Mutations in a nanobody modelled against the sulfur carrier protein ThiS

The target is the sulfur carrier protein ThiS from Oceanospirillaceae.

Target sequence: MRLIINGEPYECRVYPGSLLALLQQLGFLSDDATAFSMRFVVALNQHIISSSRYASTALQEDDCIDVLSVITGG

Starting nanobody, numbered sequentially along the chain: QVQLVESGGGLVQSGDSLRLSCTASGRTDSLTITGWYRQAPGKRRELVADIFMNGPLDYADSVKGRFTISRDNTKDTVYLQMNSLKPEDTAVYYCNAFDRRTIKFYWGKGTQVTVSS

Here is the predicted structure of the unmutated complex.
């Protein structure tokens, strides 16, 4: 499955069944779905996906995923 | 940021073996996927093998059983052992890594592998 991640093509041979699985593959979430130490926001095809929907959000060929780190304060 | 340097390419005969190395330097503690891609003339760059931070390995079907990816975390180095090489494996081999801190893929400059019959 080919995806676009932050504007870069990415080939997923360990097939992620969901956005959750992709975020685990990329290292933003652990295998038990906890975040490591980084806050982030995820958009799928320019639509923000809340973390409660990661496991239920399916991926399709050529989906555009943007991961943005959240900077608070300021 | 992160720099990736490939080595170990060369000219070999069909049936030979080669071992490629990809050494990462810079801020390497946030790299989560490291892998090998290849590009033959006139073709798209294609995935050869990936290794994920949590241990899973992935291989293209065309190299499965012949190629082995491995990692030495003490050296920030990922290896591709290529056995039973075929002329079809001729390509520039690129190392690639994803950095979860910068949220970017980094690429090496590539190393040429040429397999003659």
């Amino acid at each position: 499955m080919r995806l676009i991640i932050n504007g870069e093509p990415y080939e997923c041979r360990v097939y992620p069944g969901s956005l959750l699985a992709l975020l685990q593959q990329l290292g933003f979430l652990s295998d038990d779905a906890t975040a490591f130490s980084m806050r982030f926001v995820v958009a799928l095809n320019q639509h923000i996906i809340s973390s409660s929907r990661y496991a239920s959000t399916a991926l399709q060929e050529d989906d555009c995923i943007d991961v943005l780190s959240v900077i608070t304060g300021g | 940021q992160v720099q990736l340097v490939e080595s170990g390419g060369g000219l070999v005969q069909s049936g030979d073996s080669l071992r490629l190395s990809c050494t990462a330097s810079g801020r390497t503690d946030s790299l989560t996927i490291t892998g090998w891609y290849r590009q033959a003339p006139g073709k798209r760059r294609e995935l050869v093998a990936d290794i994920f931070m949590n241990g899973p390995l992935d291989y293209a079907d065309s190299v499965k059983g012949r190629f082995t990816i491995s990692r030495d975390n003490t050296k920030d180095t990922v290896y591709l052992q290529m056995n039973s090489l075929k002329p079809e494996d001729t390509a520039v081999y690129y190392c690639n890594a994803f950095d979860r801190r910068t949220i970017k893929f980094y690429w090496g400059k590539g190393t040429q592998v040429t397999v003659s019959s």

All structures and binding effects described here are predicted by computation, and none comes from experiment.

The first candidate, p.Phe52Leu in the binder's CDR2, ranks lower than the starting design, which remains the parent. Phe52 rests against target Val14, whereas the leucine variant cannot be placed on the target with confidence. Leucine is also hydrophobic, but its smaller, branched shape may fit less well among the present neighbours.

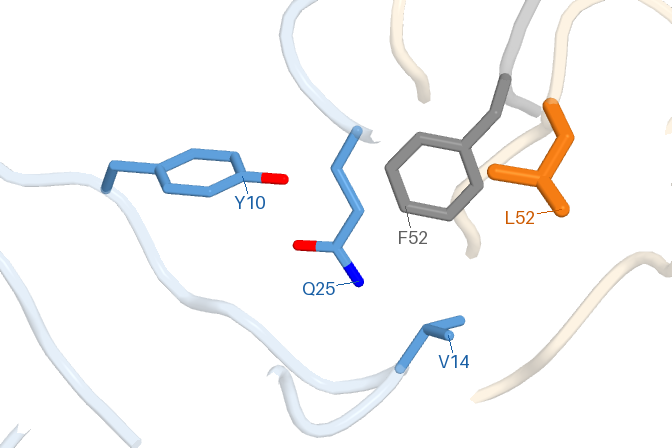
The p.Phe52Leu variant is laid onto the parent's pose near Tyr10, Val14 and Gln25, with the old side chain gray, the new one orange and target residues blue. Here and below, any dashes link polar atoms that lie close in one sampled model; some don't hold up in repeat predictions, and the text doesn't count them.

With p.Phe105Tyr in CDR3, predicted affinity is lower. The parent's ring lies against target Ile5, Glu8 and Tyr10, and the variant has no reliable docked arrangement. Tyrosine adds only a hydroxyl, so this patch may lack either the room or a hydrogen-bond partner for it.

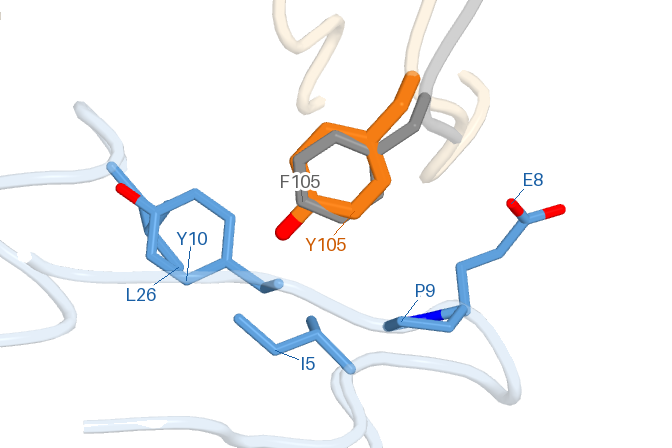
The p.Phe105Tyr mutation is shown with target Ile5, Glu8, Tyr10 and Leu26.

Another CDR3 mutation, p.Arg100Leu, comes out behind in the prediction. Binder Arg100 hydrogen-bonds to the backbone of target Gly27 and leans on Gly27 and Phe28. The leucine variant's position is uncertain, which suggests that a short hydrophobic group cannot stand in for a long, positively charged one.

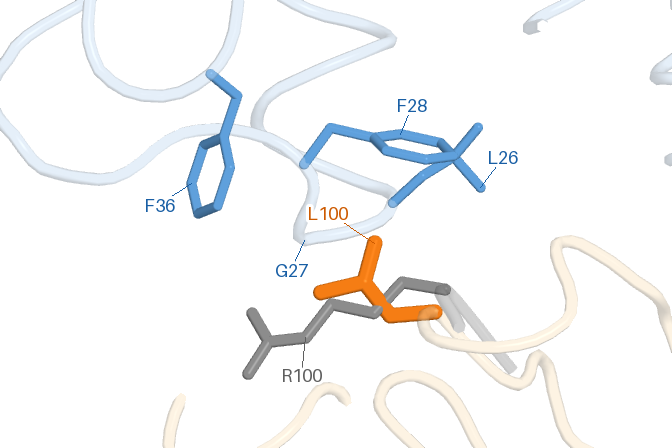
Position 100 is shown for p.Arg100Leu, beside target Gly27, Phe28 and Phe36.

At the neighbouring position, p.Arg101Ser ranks lower. Binder Arg101 only grazes target Met38, yet the serine variant yields no dependable complex. So faint a contact does not explain the result.

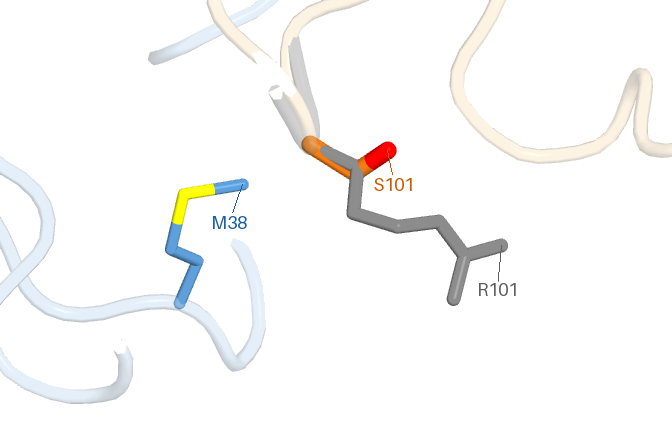
The p.Arg101Ser mutation is drawn next to target Met38.

The p.Arg100Lys candidate ranks level with the parent and is not carried forward. Lysine stays against target Phe28 but gives up the contacts with Gly27, including the hydrogen bond. Elsewhere, binder Tyr37 meets target Glu11 and bonds to its backbone, while binder Phe52 leaves Val14. These shifts may offset one another, but the contrast with leucine suggests that length and positive charge matter more than the particular bond to Gly27.

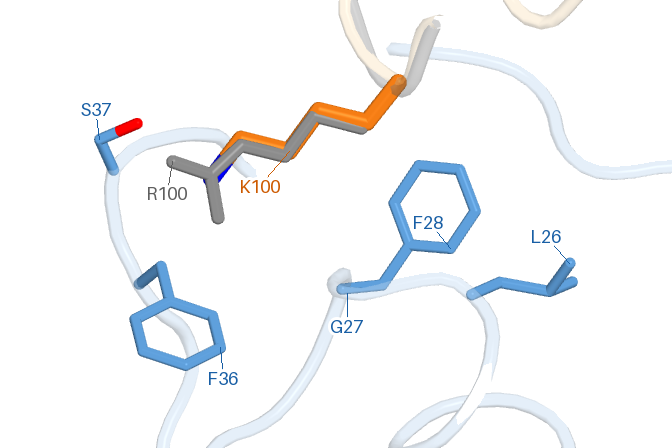
Target Leu26, Gly27, Phe28 and Phe36 accompany this view of p.Arg100Lys.

Predicted affinity is essentially unchanged by p.Leu57Met in CDR2, and the parent is retained. Either side chain merely brushes target Val14, so the exchange probably has little to act on. Binder Phe105 loses its contact with target Ile5 without evident cost.

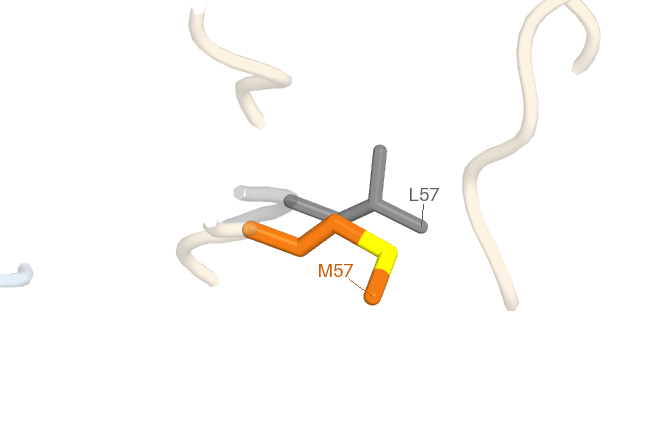
The p.Leu57Met site is shown, with no target residue close enough to draw.

The p.Pro56Arg candidate, also in CDR2, comes out ahead in the prediction and becomes the parent. Proline makes no persistent contact with the target, whereas arginine reaches Val14. The hydrocarbon stem of arginine can cover a nonpolar side chain, which may account for the gain, although removing proline also frees the loop's backbone.

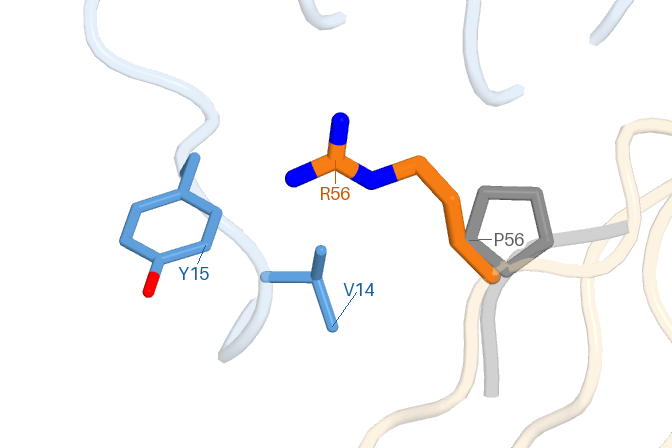
The p.Pro56Arg mutation appears with target Val14 and Tyr15.

Introducing p.Ile103Asn into CDR3 makes predicted affinity much lower. Binder Ile103 nestles against target Asn6, Phe28 and Val67, and the asparagine variant finds no convincing placement. The likely cost is that of putting an amide, which needs water or hydrogen-bond partners, against a largely hydrophobic surface.

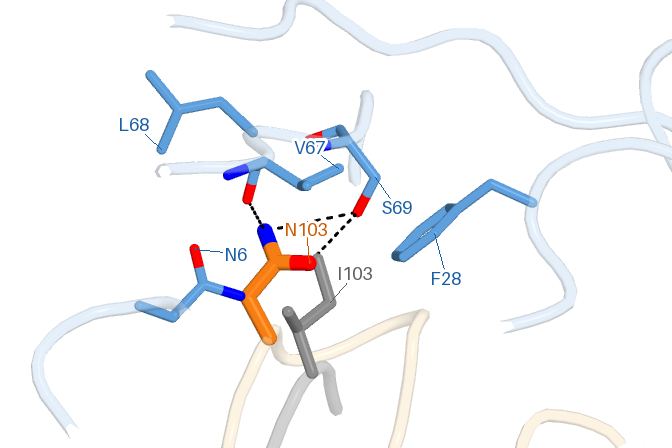
Target Asn6, Phe28, Val67 and Ser69 are drawn around p.Ile103Asn.

In CDR1, p.Ile33Val ranks about the same as the parent and is not adopted. Isoleucine contacts target Tyr10, Gln25 and Leu26, while valine, one carbon shorter, only skims the latter two. The extra reach of isoleucine therefore seems to contribute little.

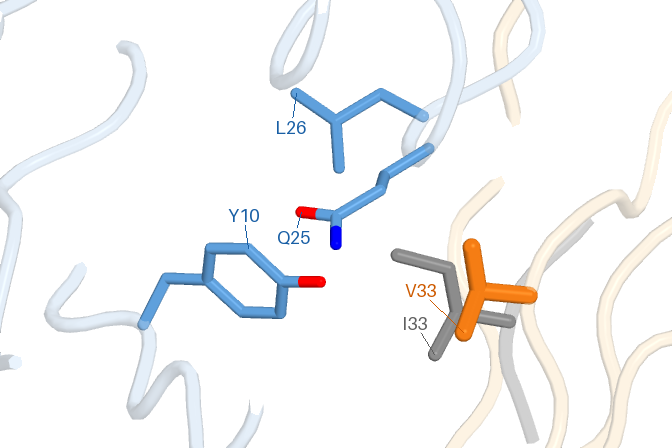
The p.Ile33Val mutation is shown with target Tyr10, Gln25 and Leu26.

The CDR2 mutation p.Asp58Asn comes out even in the prediction, leaving the parent in place. Both residues lie against target Arg13 and Val14. A negative charge might be expected to help beside an arginine, but the similarly shaped neutral amide appears to serve equally well.

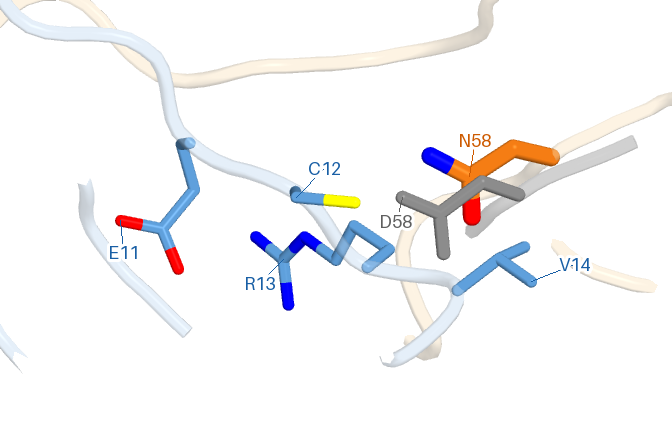
Position 58 is shown for p.Asp58Asn, alongside target Glu11 through Val14.

The p.Ile33Met candidate ranks lower. In place of isoleucine's contacts with target Tyr10, Gln25 and Leu26, the model offers no trustworthy arrangement. Since valine is tolerated, this position may prefer a compact side chain that branches near the backbone to a long, flexible one.

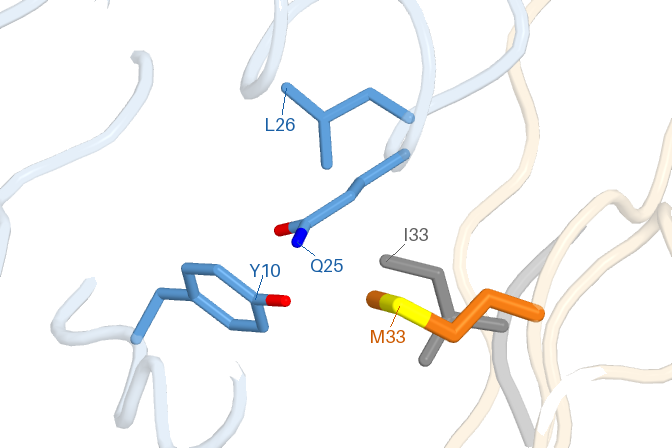
The p.Ile33Met mutation is drawn among target Tyr10, Gln25 and Leu26.

With p.Arg100Glu, the design comes out far behind in the prediction. In the current parent, Arg100 bonds to the backbone of target Gly27 and touches Phe28 and Phe36, while the glutamate variant has no well-defined position. Glutamate reverses the charge and cannot donate a hydrogen bond, so the result fits a preference for a positive group here.

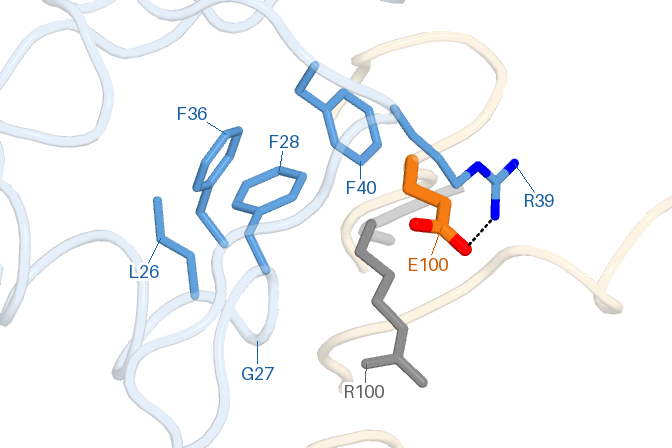
The view of p.Arg100Glu includes target Gly27, Phe28, Phe36 and Arg39.

Predicted affinity is much higher with p.Phe52His, and this candidate becomes the parent. Phenylalanine contacts target Val14 and Gln25, whereas histidine keeps only Gln25. Binder Arg56 now hydrogen-bonds to Gln25 and the backbone of Arg13, and binder Tyr37 to the backbone of Glu11. Meanwhile, binder Ile33, Leu47 and Asp58 lose contact with target Tyr10, Arg13 and Val14, respectively. The smaller ring may let the surrounding interface settle differently, so the gain need not come from histidine's own contact.

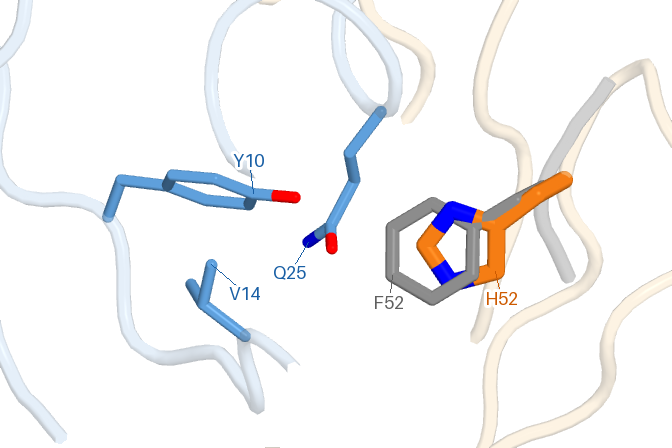
The p.Phe52His mutation appears with target Tyr10, Val14 and Gln25.

At the same position, p.His52Thr ranks lower than the new parent. Threonine still touches target Gln25, but binder Arg56 loses its hydrogen bonds to Arg13 and Gln25. Threonine may be too short to support the arrangement that histidine allows.

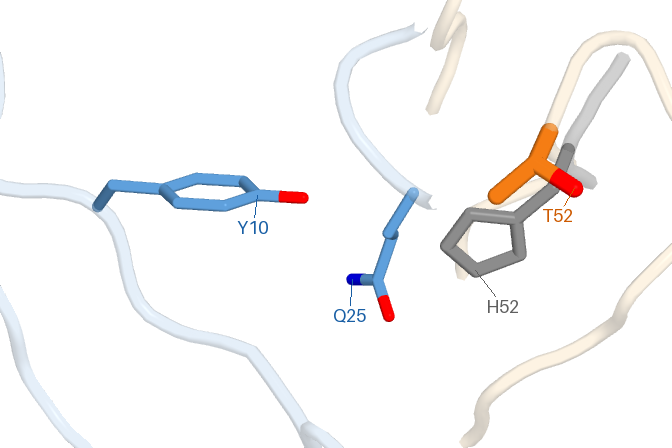
Target Tyr10 and Gln25 are shown beside p.His52Thr.

A candidate combining p.Ile33Val, p.His52Leu and p.Asp58Asn ranks higher and becomes the parent. Val33 keeps target Gln25 but not Leu26, Leu52 stays against Gln25, and Asn58 stays against Arg13. Binder Asn54 regains a hydrogen bond to target Asp31 seen in the starting design. Arg56 loses the same bonds as in the threonine variant, so they are evidently dispensable in this setting.

No single mutation can take the credit. In earlier parents, Val33 and Asn58 each make no difference alone and Leu52 ranks lower, which suggests that their effects depend on the surrounding residues.

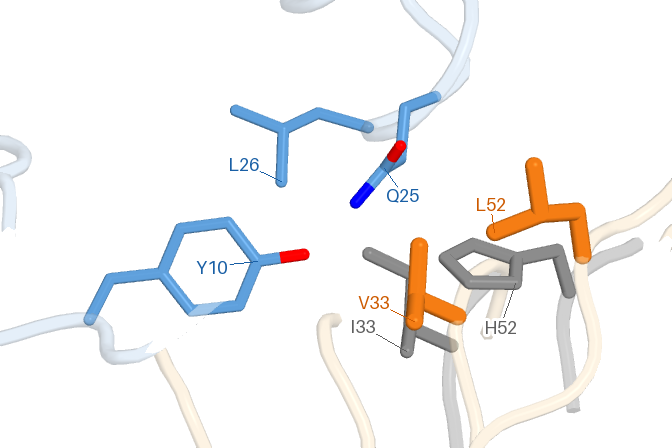
The p.Ile33Val and p.His52Leu mutations are shown with target Tyr10, Gln25 and Leu26.

The p.Arg100Tyr candidate ranks far lower. The parent's arginine lies against target Gly27 and bonds to its backbone, whereas the tyrosine variant cannot be docked with any certainty. Tyrosine can donate a hydrogen bond, but it is rigid and neutral. Of the replacements for Arg100, only lysine holds level, again pointing to a flexible, positively charged side chain.

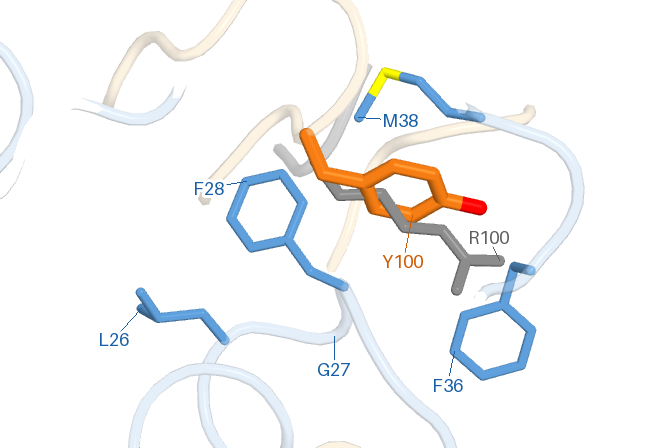
The p.Arg100Tyr mutation is drawn with target Gly27, Phe28, Phe36 and Met38.

For p.Met53Ser in CDR2, predicted affinity is much lower. Methionine only lightly touches target Gly27 and Phe36, while serine sits against Gln25 and forms a backbone-to-backbone hydrogen bond with it. Binder Tyr59, however, loses its backbone hydrogen bond to target Arg13. The loop may shift unfavorably without methionine's bulk, although these contacts do not fully explain so large a drop.

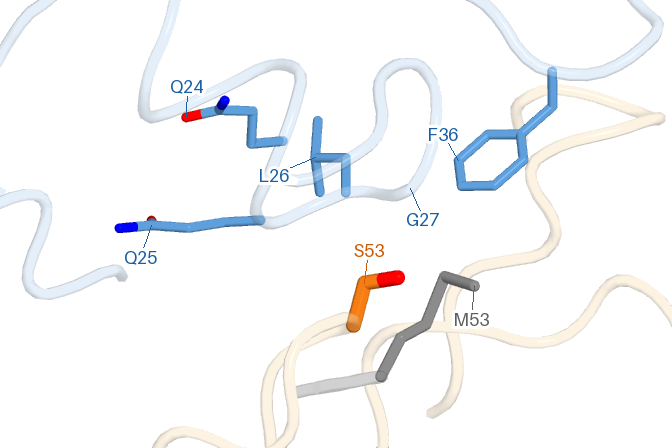
Target Gln25, Gly27 and Phe36 are among the residues drawn near p.Met53Ser.

The CDR1 mutation p.Thr34Met comes out level in the prediction and is not kept. Neither residue engages the target consistently, which probably explains the indifference. Binder Arg100 no longer rests against target Gly27, with no clear effect on the ranking.

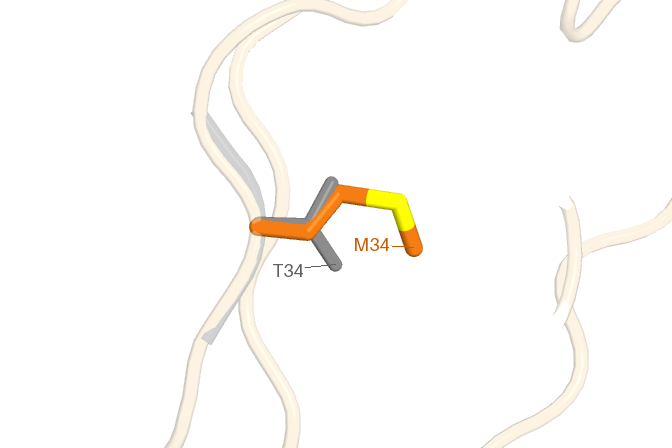
The p.Thr34Met site is shown without target residues, since none lies close enough.

The best design overall is the candidate from the triple mutation. Relative to the start, it carries p.Ile33Val, p.Phe52Leu, p.Pro56Arg and p.Asp58Asn. It ranks far higher than the starting nanobody, and its interface is modelled with confidence.

Final nanobody sequence: QVQLVESGGGLVQSGDSLRLSCTASGRTDSLTVTGWYRQAPGKRRELVADILMNGRLNYADSVKGRFTISRDNTKDTVYLQMNSLKPEDTAVYYCNAFDRRTIKFYWGKGTQVTVSS

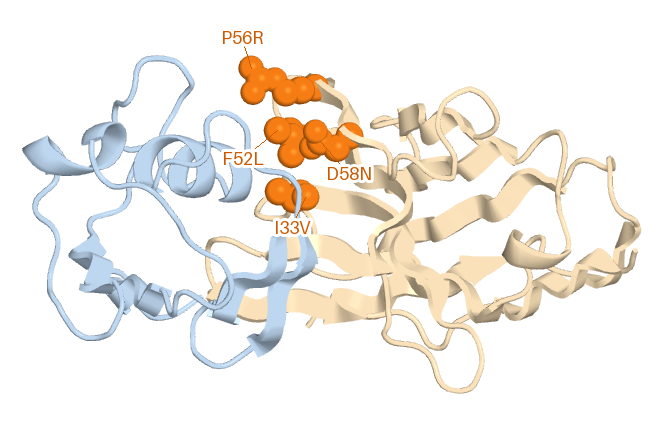
The whole final complex is shown with the target pale blue, the binder pale orange and the side chains that differ from the start as orange spheres.

The predictions favor a binder that covers the hydrophobic surface of ThiS with nonpolar CDR3 side chains. Phe98 meets target Leu26 and Phe28, Ile103 meets Asn6, Phe28 and Val67, and Phe105 meets Ile5, Glu8 and Tyr10. Position 100, beside target Gly27, does best with a long, positive side chain, arginine or lysine. Around target Gln25, the models favor compact valine or isoleucine at binder position 33 and a medium-sized residue at 52, either histidine or, together with Val33 and Asn58, leucine. Arginine is preferred to proline at 56, although it has no steady contact in the final model.

Polar contacts complete the predicted interface, though the residues making most of them remain untested by mutation. Binder Thr32 and Tyr37 bond to the backbones of target Leu26 and Glu11, and Asn54 bonds to Asp31. Target Arg13 receives a backbone hydrogen bond from Tyr59 and a salt bridge from Asp61. Binder Arg44 and Lys64 sit near the like charges of target Arg2 and Arg13, at unknown cost.

The predictions disfavor asparagine at binder position 103, tyrosine at 105, leucine or especially glutamate or tyrosine at 100, methionine at 33 and threonine at 52. They also argue against shortening Met53 or Arg101 to serine, even though both barely reach the target.